Antibody Fv variants against an ACT domain-containing protein

The target was an ACT domain-containing protein from Erysipelotrichia.

Target sequence: MTKDYLIIHKKVLPDYFIKVIEVNQAIKEKKYPNISEAVKAVGISRSTYYKYKDYVFLPEESTITKKAILSVDLIHRPGSLSSVLNVLKNNKISILTISQSLPVNELANVIISIDITDINISMNELIRELKVLKQVKDVKLIAFE

Starting Fv, numbered sequentially along each chain: VH: QVQLQESGPGLVKPSETLSLTCTVSGFSVSNALWHWVRQAPGKGLEWLGVILGAEYTDYNTPFTSRLTISVDTSKNQFSLKLSSVTAADTAVYYCARLYEGYLDHWGQGTLVTVSS VL: EIVLTQSPDFQSVTPKEKVTITCRASQSLYNRLHWYQQKPDQSPKLLIKHASTLVSGIPSRFSGSGSGTDFTLTINSLEAEDAATYYCQQLRNSRITFGQGTKLEIK

Here is the predicted structure of the unmutated complex.
């Protein structure tokens, strides 16, 4: 489910996606008596609104991104896992669960569920910080919740 | 089913080192964050520290100079050592597993009394 | 460090009454607040996870609510067996703190 979504800066989106978001917010705030008045005021057609209304959102505190699941491929040697965990801690991230595979050819995979409620950097910046660690071969974001 | 059991001496002399072991059954000690929590008689719960594998520990601030938590993967155990104990360290000591931000499995607890 | 302050510290209660225990956090926790019940000479037992999710096997008379800094545990119709000490708990940066506890006794 969450793999079907992207986070995109609105500057690069078609204007009608921005207007769909504006209509959704206006309805939530009860600024207009019905959808017809909301789409008219915002400046898109009803058909455009209905086509996209269930697919385009703002990130909201309560609904989209409080947990993430990371897959990290490590060189299995002393300090590898600890370096990853310290980056998470330094960025105000709590570890919720962790599962580490048995090493194969000195490589191991770790699946980490993290709480990002208080994260002070973007997920892209976090992934870059993890990828630059010498003992990390790859980092993949598997899911948001 | 995951089970945790604390073991160790129930009586420790002042100034000596309190040493406890938590034996984990039904789950690999390498695949979770493991915590120690204590409770002095009639008092509340006090978090001591956490370990993940041999590589990562974090200790509650008052205990950083006296507390060591370690893991023995061959025995599927993790352990606590608290040095230079006083009567204030008399408590029930619990080991516990972290899951999703809460402690989902606890040992039964073991009372350690610090007395001469 | 995040401080959790429970209220009241102690309450003497009558069976069948509704009981409310509060936990206030020094910083916002979103829903990352959990409740435990501890009976004498027993390990703490998880009741509510993530502020409001009832743990499997816990009676439905227990409920949790709140988010951010203010959280509430409610026992809607107290049973005699609910006499215990109750703790809230949070985790941040892999560090745990507990509230000071709320002791419920039967009148």
């Amino acid at each position: 489910m969450t793999k079907d979504y992207l986070i995109i800066h609105k500057k690069v989106l078609p204007d009608y996606f921005i207007k769909v978001i504006e209509v959704n917010q206006a309805i939530k705030e009860k600024k207009y008596p019905n959808i017809s008045e909301a789409v008219k005021a915002v400046g898109i057609s009803r058909s455009t609104y209905y086509k996209y209304k269930d697919y385009v959102f703002l990130p909201e505190e309560s609904t989209i991104t409080k947990k993430a699941i990371l897959s990290v491929d490590l060189i299995h040697r002393p300090g590898s896992l600890s370096s990853v965990l310290n980056v998470l801690k330094n960025n105000k991230i709590s570890i919720l669960t962790i599962s580490q595979s048995l090493p194969v050819n000195e490589l191991a995979n770790v699946i980490i569920s993290i709480d990002i409620t208080d994260i002070n950097i973007s997920m892209n910046e976090l992934i870059r910080e993890l990828k630059v660690l010498k003992q990390v071969k790859d980092v993949k974001l598997i899911a948001f919740e | 089913q995951v089970q945790l059991q604390e073991s160790g001496p129930g009586l420790v002399k002042p100034s000596e080192t309190l040493s406890l072991t938590c034996t984990v059954s039904g789950f690999s000690v390498s695949n979770a964050l493991w915590h120690w929590v204590r409770q002095a008689p009639g008092k509340g719960l006090e978090w001591l520290g956490v370990i993940l594998g041999a590589e990562y520990t974090d200790y509650n601030t008052p205990f950083t100079s006296r507390l060591t938590i370690s893991v023995d993967t061959s025995k599927n155990q993790f352990s606590l050592k608290l040095s230079s104990v006083t009567a204030a360290d008399t408590a029930v000591y619990y080991c516990a597993r972290l899951y999703e931000g809460y402690l989902d499995h606890w040992g039964q607890g073991t009372l350690v009394t610090v007395s001469s | 460090e995040i401080v959790l302050t429970q209220s009241p510290d102690f309450q003497s209660v009558t069976p069948k009454e509704k009981v409310t225990i509060t936990c206030r956090a020094s910083q916002s926790l979103y829903n990352r607040l959990h409740w435990y019940q501890q009976k004498p000479d027993q390990s703490p037992k998880l009741l509510i996870k993530h502020a409001s999710t009832l743990v499997s096997g816990i009676p439905s008379r227990f409920s949790g609510s709140g988010s951010g800094t203010d959280f509430t545990l409610t026992i809607n119709s107290l049973e005699a067996e609910d006499a215990a000490t109750y703790y809230c708990q949070q985790l941040r940066n892999s560090r745990i703190t507990f509230g000071q506890g709320t002791k419920l006794e039967i009148k």

All structures were computer models, and the effects on binding were predicted from them, not measured.

1. Light-chain L91Q replaced a CDR-L3 leucine that rested against target Ser94. The substitution left the Fv a far weaker predicted binder, so the starting design remained the parent. The variant could not be placed reliably on the target, leaving no contacts to explain the loss.

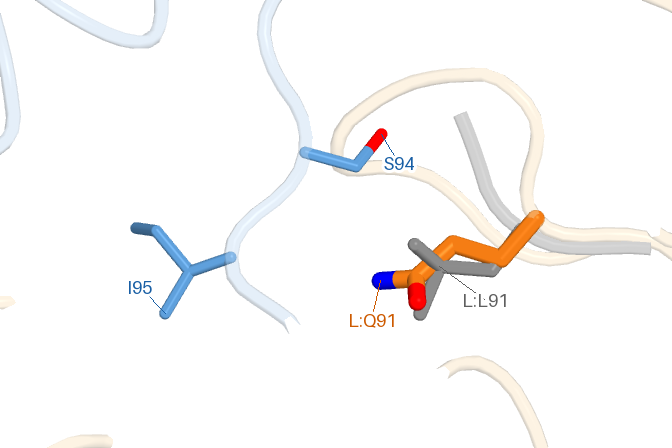
Light-chain L91Q laid onto the parent's pose, with the old side chain gray, the new one orange, and target Ser94 and Ile95 blue. Each close-up shows one of several predicted models, with close polar atoms joined by dashes; the text counts only contacts that most of the models share.

2. Heavy-chain E100F removed a CDR-H3 glutamate that formed a salt bridge with target Lys67 and a backbone-to-backbone hydrogen bond with target Leu96. The predicted effect was strongly unfavorable, and the parent was kept. No dependable pose emerged, but a rigid aromatic ring may fit poorly where the two backbones meet.

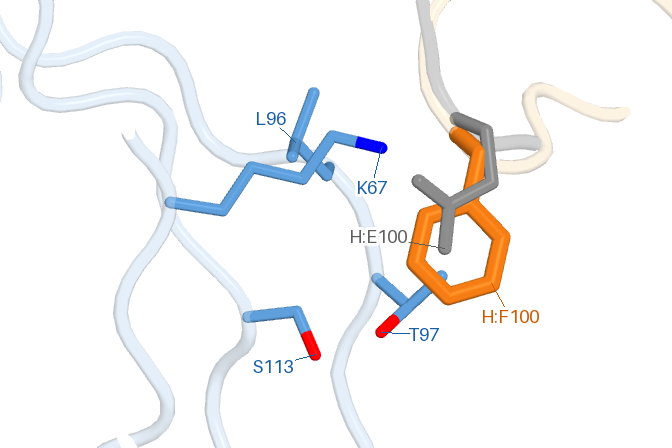
Heavy-chain E100F with target Lys67, Leu96, Thr97 and Ser113.

3. Light-chain R92K exchanged a CDR-L3 arginine that lay against target Asp118 and paired with its charge. This variant was predicted to be better able to bind, and it became the parent. Lysine kept both interactions, while light-chain Arg32 lost its packing against target Asp115. These contacts did not explain the gain.

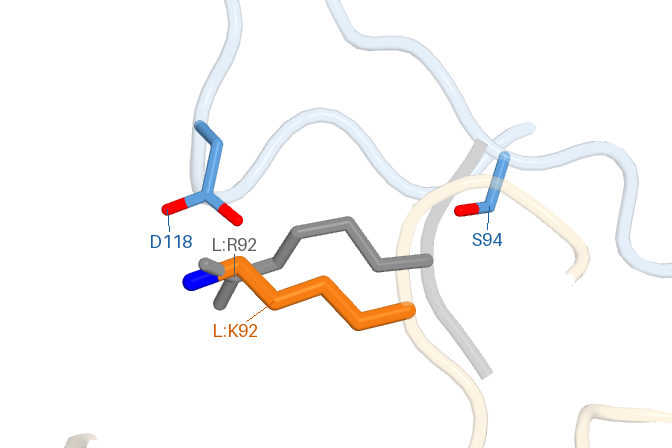
Light-chain R92K with target Ser94 and Asp118.

4. Heavy-chain N31K was combined with light-chain R32S. The CDR-H1 asparagine had hydrogen-bonded to the backbone of target Gln100, and the CDR-L1 arginine had formed a salt bridge with target Asp115. The takeaway was that predicted binding deteriorated sharply, and neither substitution was kept. The binding mode became uncertain. Losing either polar contact could have mattered, but their effects could not be separated.

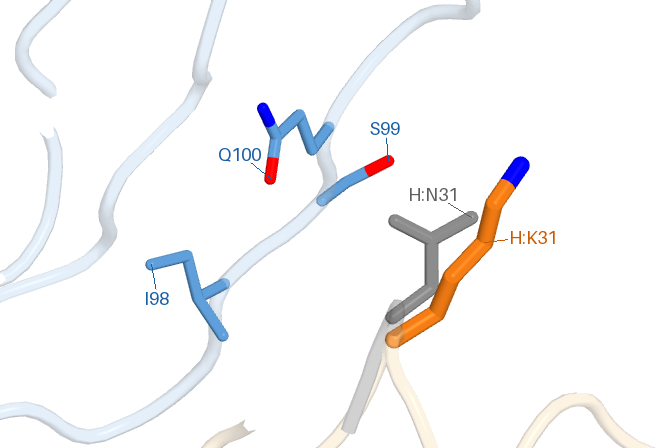
Heavy-chain N31K with target Ile98, Ser99 and Gln100.

5. Heavy-chain E100L replaced the glutamate that paired with target Lys67, bonded to the Leu96 backbone and, in this parent, touched Thr97. It made the Fv a stronger predicted binder and was carried forward. Leucine gave up the salt bridge but kept the other two contacts, and light-chain Tyr30 gained packing against target Thr117. The charge was apparently dispensable, and leucine may fit beside this target strand more easily than phenylalanine.

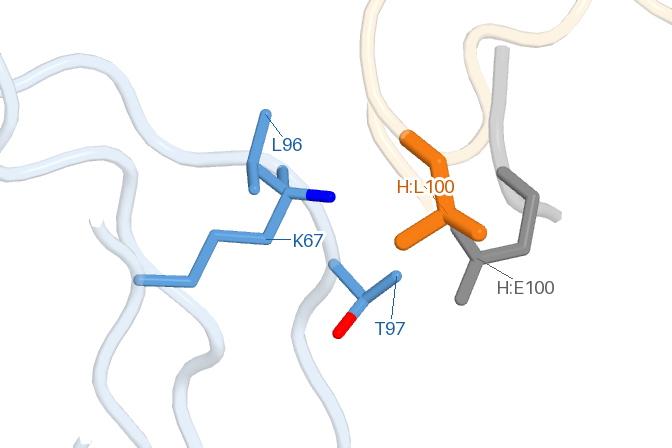
Heavy-chain E100L with target Lys67, Leu96 and Thr97.

6. Heavy-chain N31H put a ring in place of the asparagine bonded to the backbone of target Gln100. The computed effect on binding was highly unfavorable, and the parent stood. Modelling gave no trustworthy complex. Histidine can form hydrogen bonds, but perhaps not with the geometry of the smaller amide.

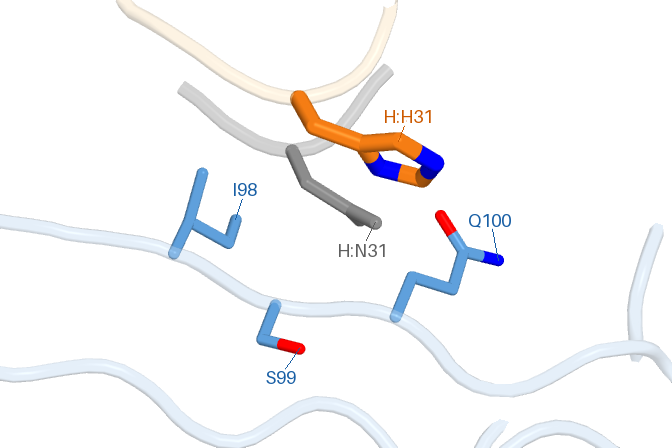
Heavy-chain N31H with target Ile98, Ser99 and Gln100.

7. Heavy-chain Y56W came with light-chain L91Y. The CDR-H2 tyrosine had lain against Ser82 and Leu85 on a target helix, while the leucine only grazed target Ser94. The variant was expected to bind better and became the parent. Tryptophan kept the helix contacts, reached target Lys89 and hydrogen-bonded to Asn86. Light-chain Tyr91 packed against target Ser94 and Ile95 and bonded to the Ile95 backbone, and heavy-chain Leu52 also gained contact with Ile95. Both larger side chains added packing and a hydrogen bond, a plausible source of the gain, though neither could be credited alone.

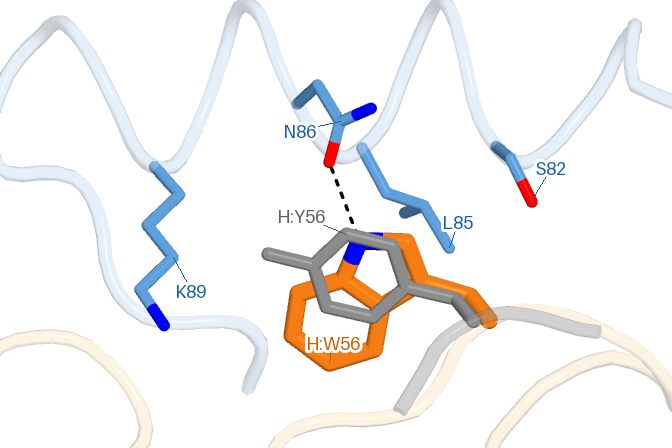
Heavy-chain Y56W with target Ser82, Leu85, Asn86 and Lys89.

8. Light-chain S28Y and S94L replaced two serines. The first, in CDR-L1, had hydrogen-bonded to the backbone of target Glu60. The second, in CDR-L3, had bonded to the backbone of target Ile95 and, through its own backbone, to target Ser94. On balance, predicted binding held steady, and the parent was retained. Tyrosine found no stable contact, leucine packed against target Lys89, Ser94 and Ile95, and heavy-chain Glu55 lost its bond to target Gly79. New packing may have offset the lost hydrogen bonds.

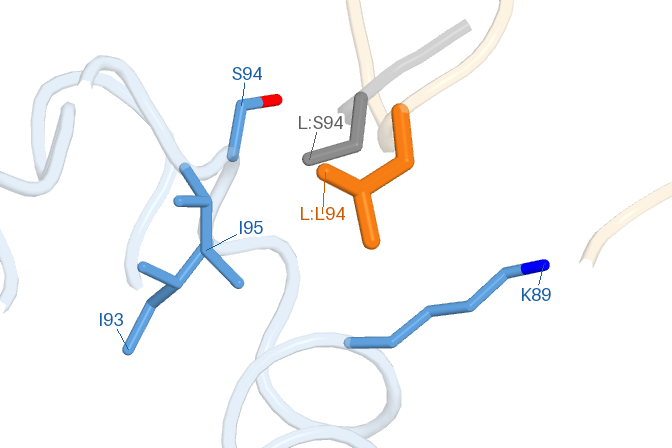
Light-chain S94L with target Lys89, Ile93, Ser94 and Ile95.

9. Light-chain K92R restored arginine where lysine now only brushed target Ser94 and Asp118. This left an equally good predicted binder, so lysine stayed. Arginine formed a salt bridge with Asp118, while light-chain Arg32 lost contact with target Thr65. The earlier advantage of lysine seemed to depend on the surrounding residues.

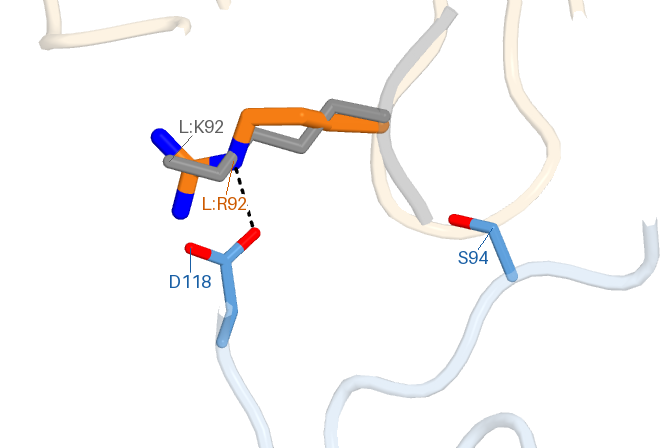
Light-chain K92R with target Ser94 and Asp118.

10. Heavy-chain L100E returned glutamate in place of the leucine that bonded to the backbone of target Leu96 and touched Thr97. The predicted effect was neutral, and leucine was retained. Glutamate kept both contacts and regained the salt bridge with target Lys67. The shared backbone bond and packing probably mattered more than charge, and the earlier preference for leucine did not recur in this parent.

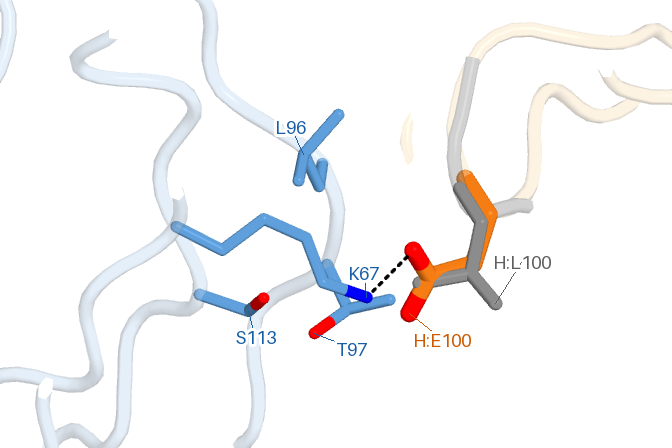
Heavy-chain L100E with target Lys67, Leu96, Thr97 and Ser113.

11. Light-chain Y30G removed a CDR-L1 ring that lay against target Pro59, Ser62 and Thr117. The variant was modelled as about equally able to bind and was not adopted. Glycine made only glancing contact with target Ser62 and Thr63, suggesting that the ring's packing had contributed little overall.

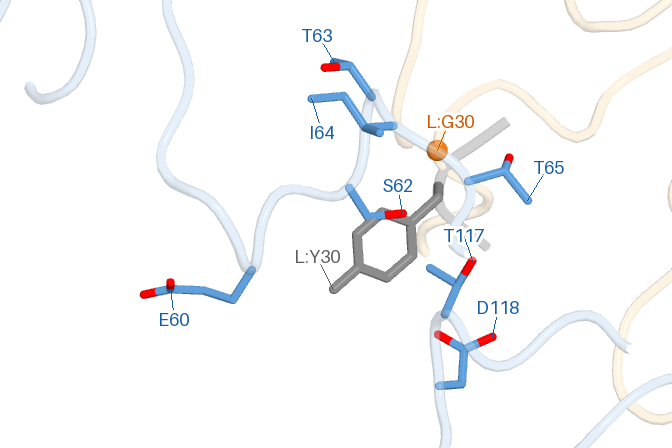
Light-chain Y30G with target residues including Ser62, Thr63 and Thr117.

12. Light-chain S94Y replaced the serine that hydrogen-bonded to target Ser94 and Ile95. The upshot was that computed binding held steady, with no change of parent. Tyrosine packed against target Lys89, Ser94 and Ile95 and bonded to the Ile93 backbone. Light-chain Lys92 gained a salt bridge with target Asp118, but heavy-chain Leu33 lost contact with target Ile95. The gains and losses appeared to cancel.

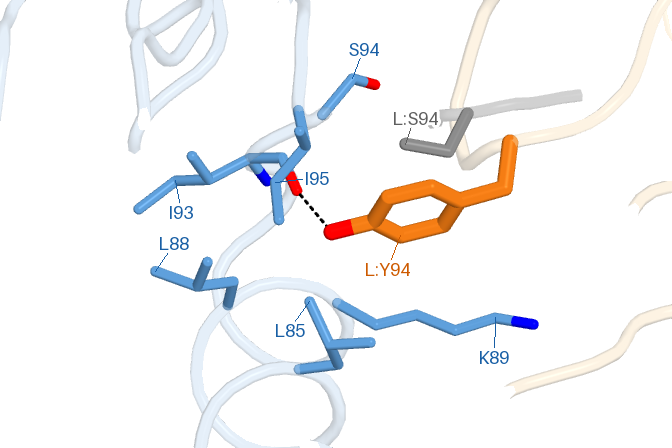
Light-chain S94Y with target residues including Lys89, Ile93, Ser94 and Ile95.

13. Heavy-chain N31L swapped the asparagine bonded to the backbone of target Gln100 for a nonpolar residue of similar size. It left a weaker predicted binder and was dropped. Leucine touched Gln100 without the hydrogen bond, and heavy-chain Leu52 lost contact with target Ile95. Packing alone seemed a poor replacement for the amide's bond.

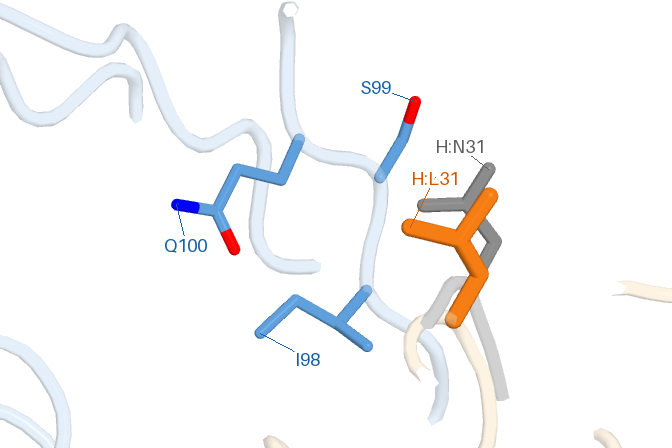
Heavy-chain N31L with target Ile98, Ser99 and Gln100.

14. Heavy-chain L33Y enlarged a CDR-H1 residue that sat against target Ile95. The effect on predicted binding was severely unfavorable, and leucine stayed. With no reliable placement of the variant, the cause was uncertain, although tyrosine may have been too bulky for the space beside the strand.

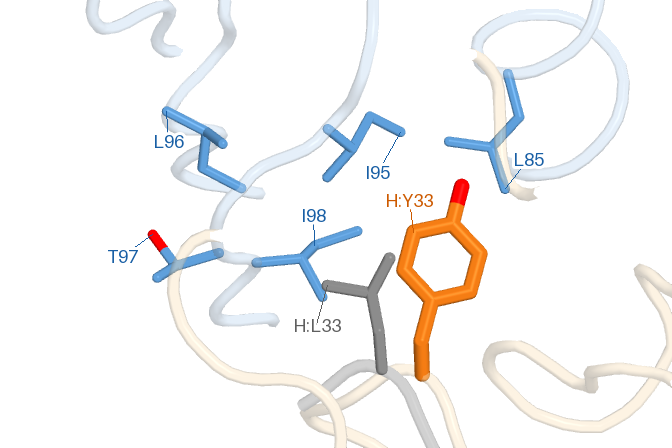
Heavy-chain L33Y with target Leu85 and Ile95 through Ile98.

15. Heavy-chain W56I was paired with light-chain K92Y. Tryptophan had contacted target Ser82, Leu85, Asn86 and Lys89, whereas lysine scarcely reached target Ser94 and Asp118. The variant was predicted to be less able to bind and was set aside. Isoleucine kept only Ser82 and Leu85, and tyrosine leaned on Asp118. Heavy-chain Leu52 lost packing with target Ile98, as did light-chain Arg32 with target Thr117 and light-chain Tyr91 with target Ser94. Reduced coverage of the helix was a plausible cause, but neither substitution was tested alone.

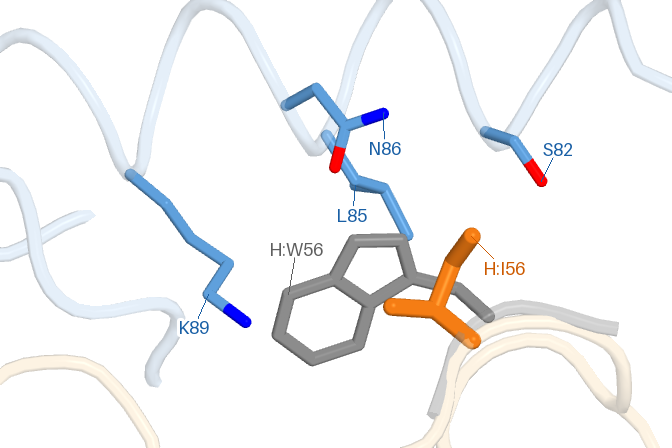
Heavy-chain W56I with target Ser82, Leu85, Asn86 and Lys89.

16. Light-chain K92H changed the same lysine, in marginal contact with target Ser94 and Asp118. In short, predicted binding stayed level, and lysine remained. Histidine hydrogen-bonded to Asp118, while light-chain Ser94 lost its bonds to target Ser94 and Ile95, possibly an even trade.

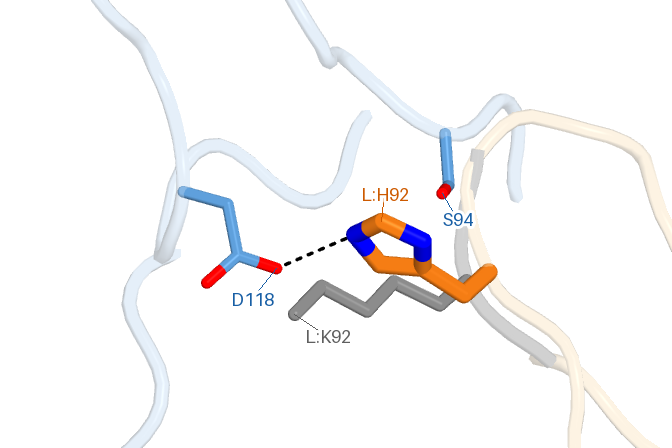
Light-chain K92H with target Ser94 and Asp118.

17. Heavy-chain L52F replaced a CDR-H2 leucine nestled against target Leu85, Ile95 and Ile98. It gave a comparably good predicted binder and was not carried forward. Phenylalanine touched target Leu81 and Ile98, while heavy-chain Trp56 gained contact with target Ile95 and lost it with Lys89. This hydrophobic patch seemed to accommodate either residue by repacking.

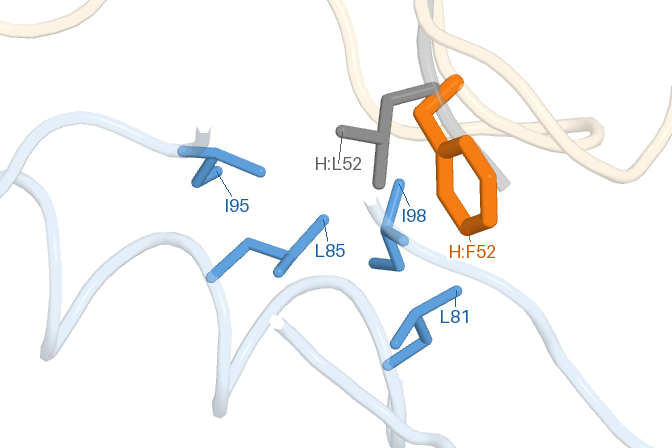
Heavy-chain L52F with target Leu81, Leu85, Ile95 and Ile98.

The best design overall was variant 7, carrying heavy-chain Y56W and E100L with light-chain L91Y and R92K. It was predicted to bind far better than the starting Fv, and its interface was modelled with confidence.

Final sequence: VH: QVQLQESGPGLVKPSETLSLTCTVSGFSVSNALWHWVRQAPGKGLEWLGVILGAEWTDYNTPFTSRLTISVDTSKNQFSLKLSSVTAADTAVYYCARLYLGYLDHWGQGTLVTVSS VL: EIVLTQSPDFQSVTPKEKVTITCRASQSLYNRLHWYQQKPDQSPKLLIKHASTLVSGIPSRFSGSGSGTDFTLTINSLEAEDAATYYCQQYKNSRITFGQGTKLEIK

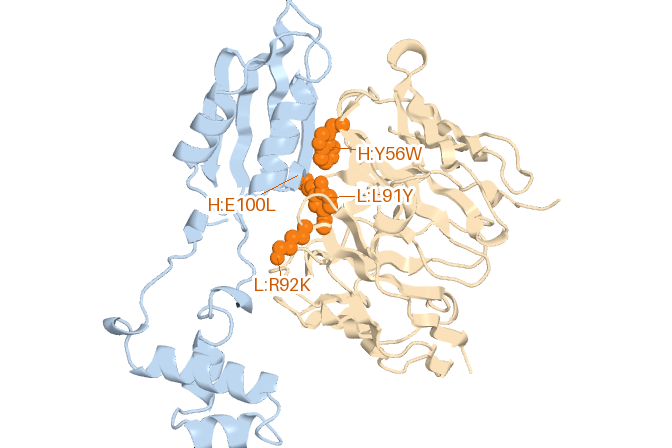
The whole final complex, with the target pale blue, the binder pale orange and side chains that differ from the start as orange spheres.

The predictions favored a binder that covered the target strand from Ser94 to Gln100 and the helix face from Ser82 to Lys89. Heavy-chain Trp56 and light-chain Tyr91, favored as a pair, supplied aromatic packing and hydrogen bonds. Along the strand, the preferred heavy-chain residues were a small amide at 31, leucine at 33, and leucine or glutamate at 100 with its backbone bond intact. Heavy-chain position 52 accepted either hydrophobic residue tried.

Light-chain positions 30, 92 and 94 were more tolerant, and restoring salt bridges to target Lys67 or Asp118 brought no predicted gain. The models argued against replacing heavy-chain Asn31, against tyrosine at heavy-chain 33 or phenylalanine at heavy-chain 100, and against glutamine at light-chain 91. Removing heavy-chain Trp56 or light-chain Arg32 also looked risky, although each was removed only alongside another substitution.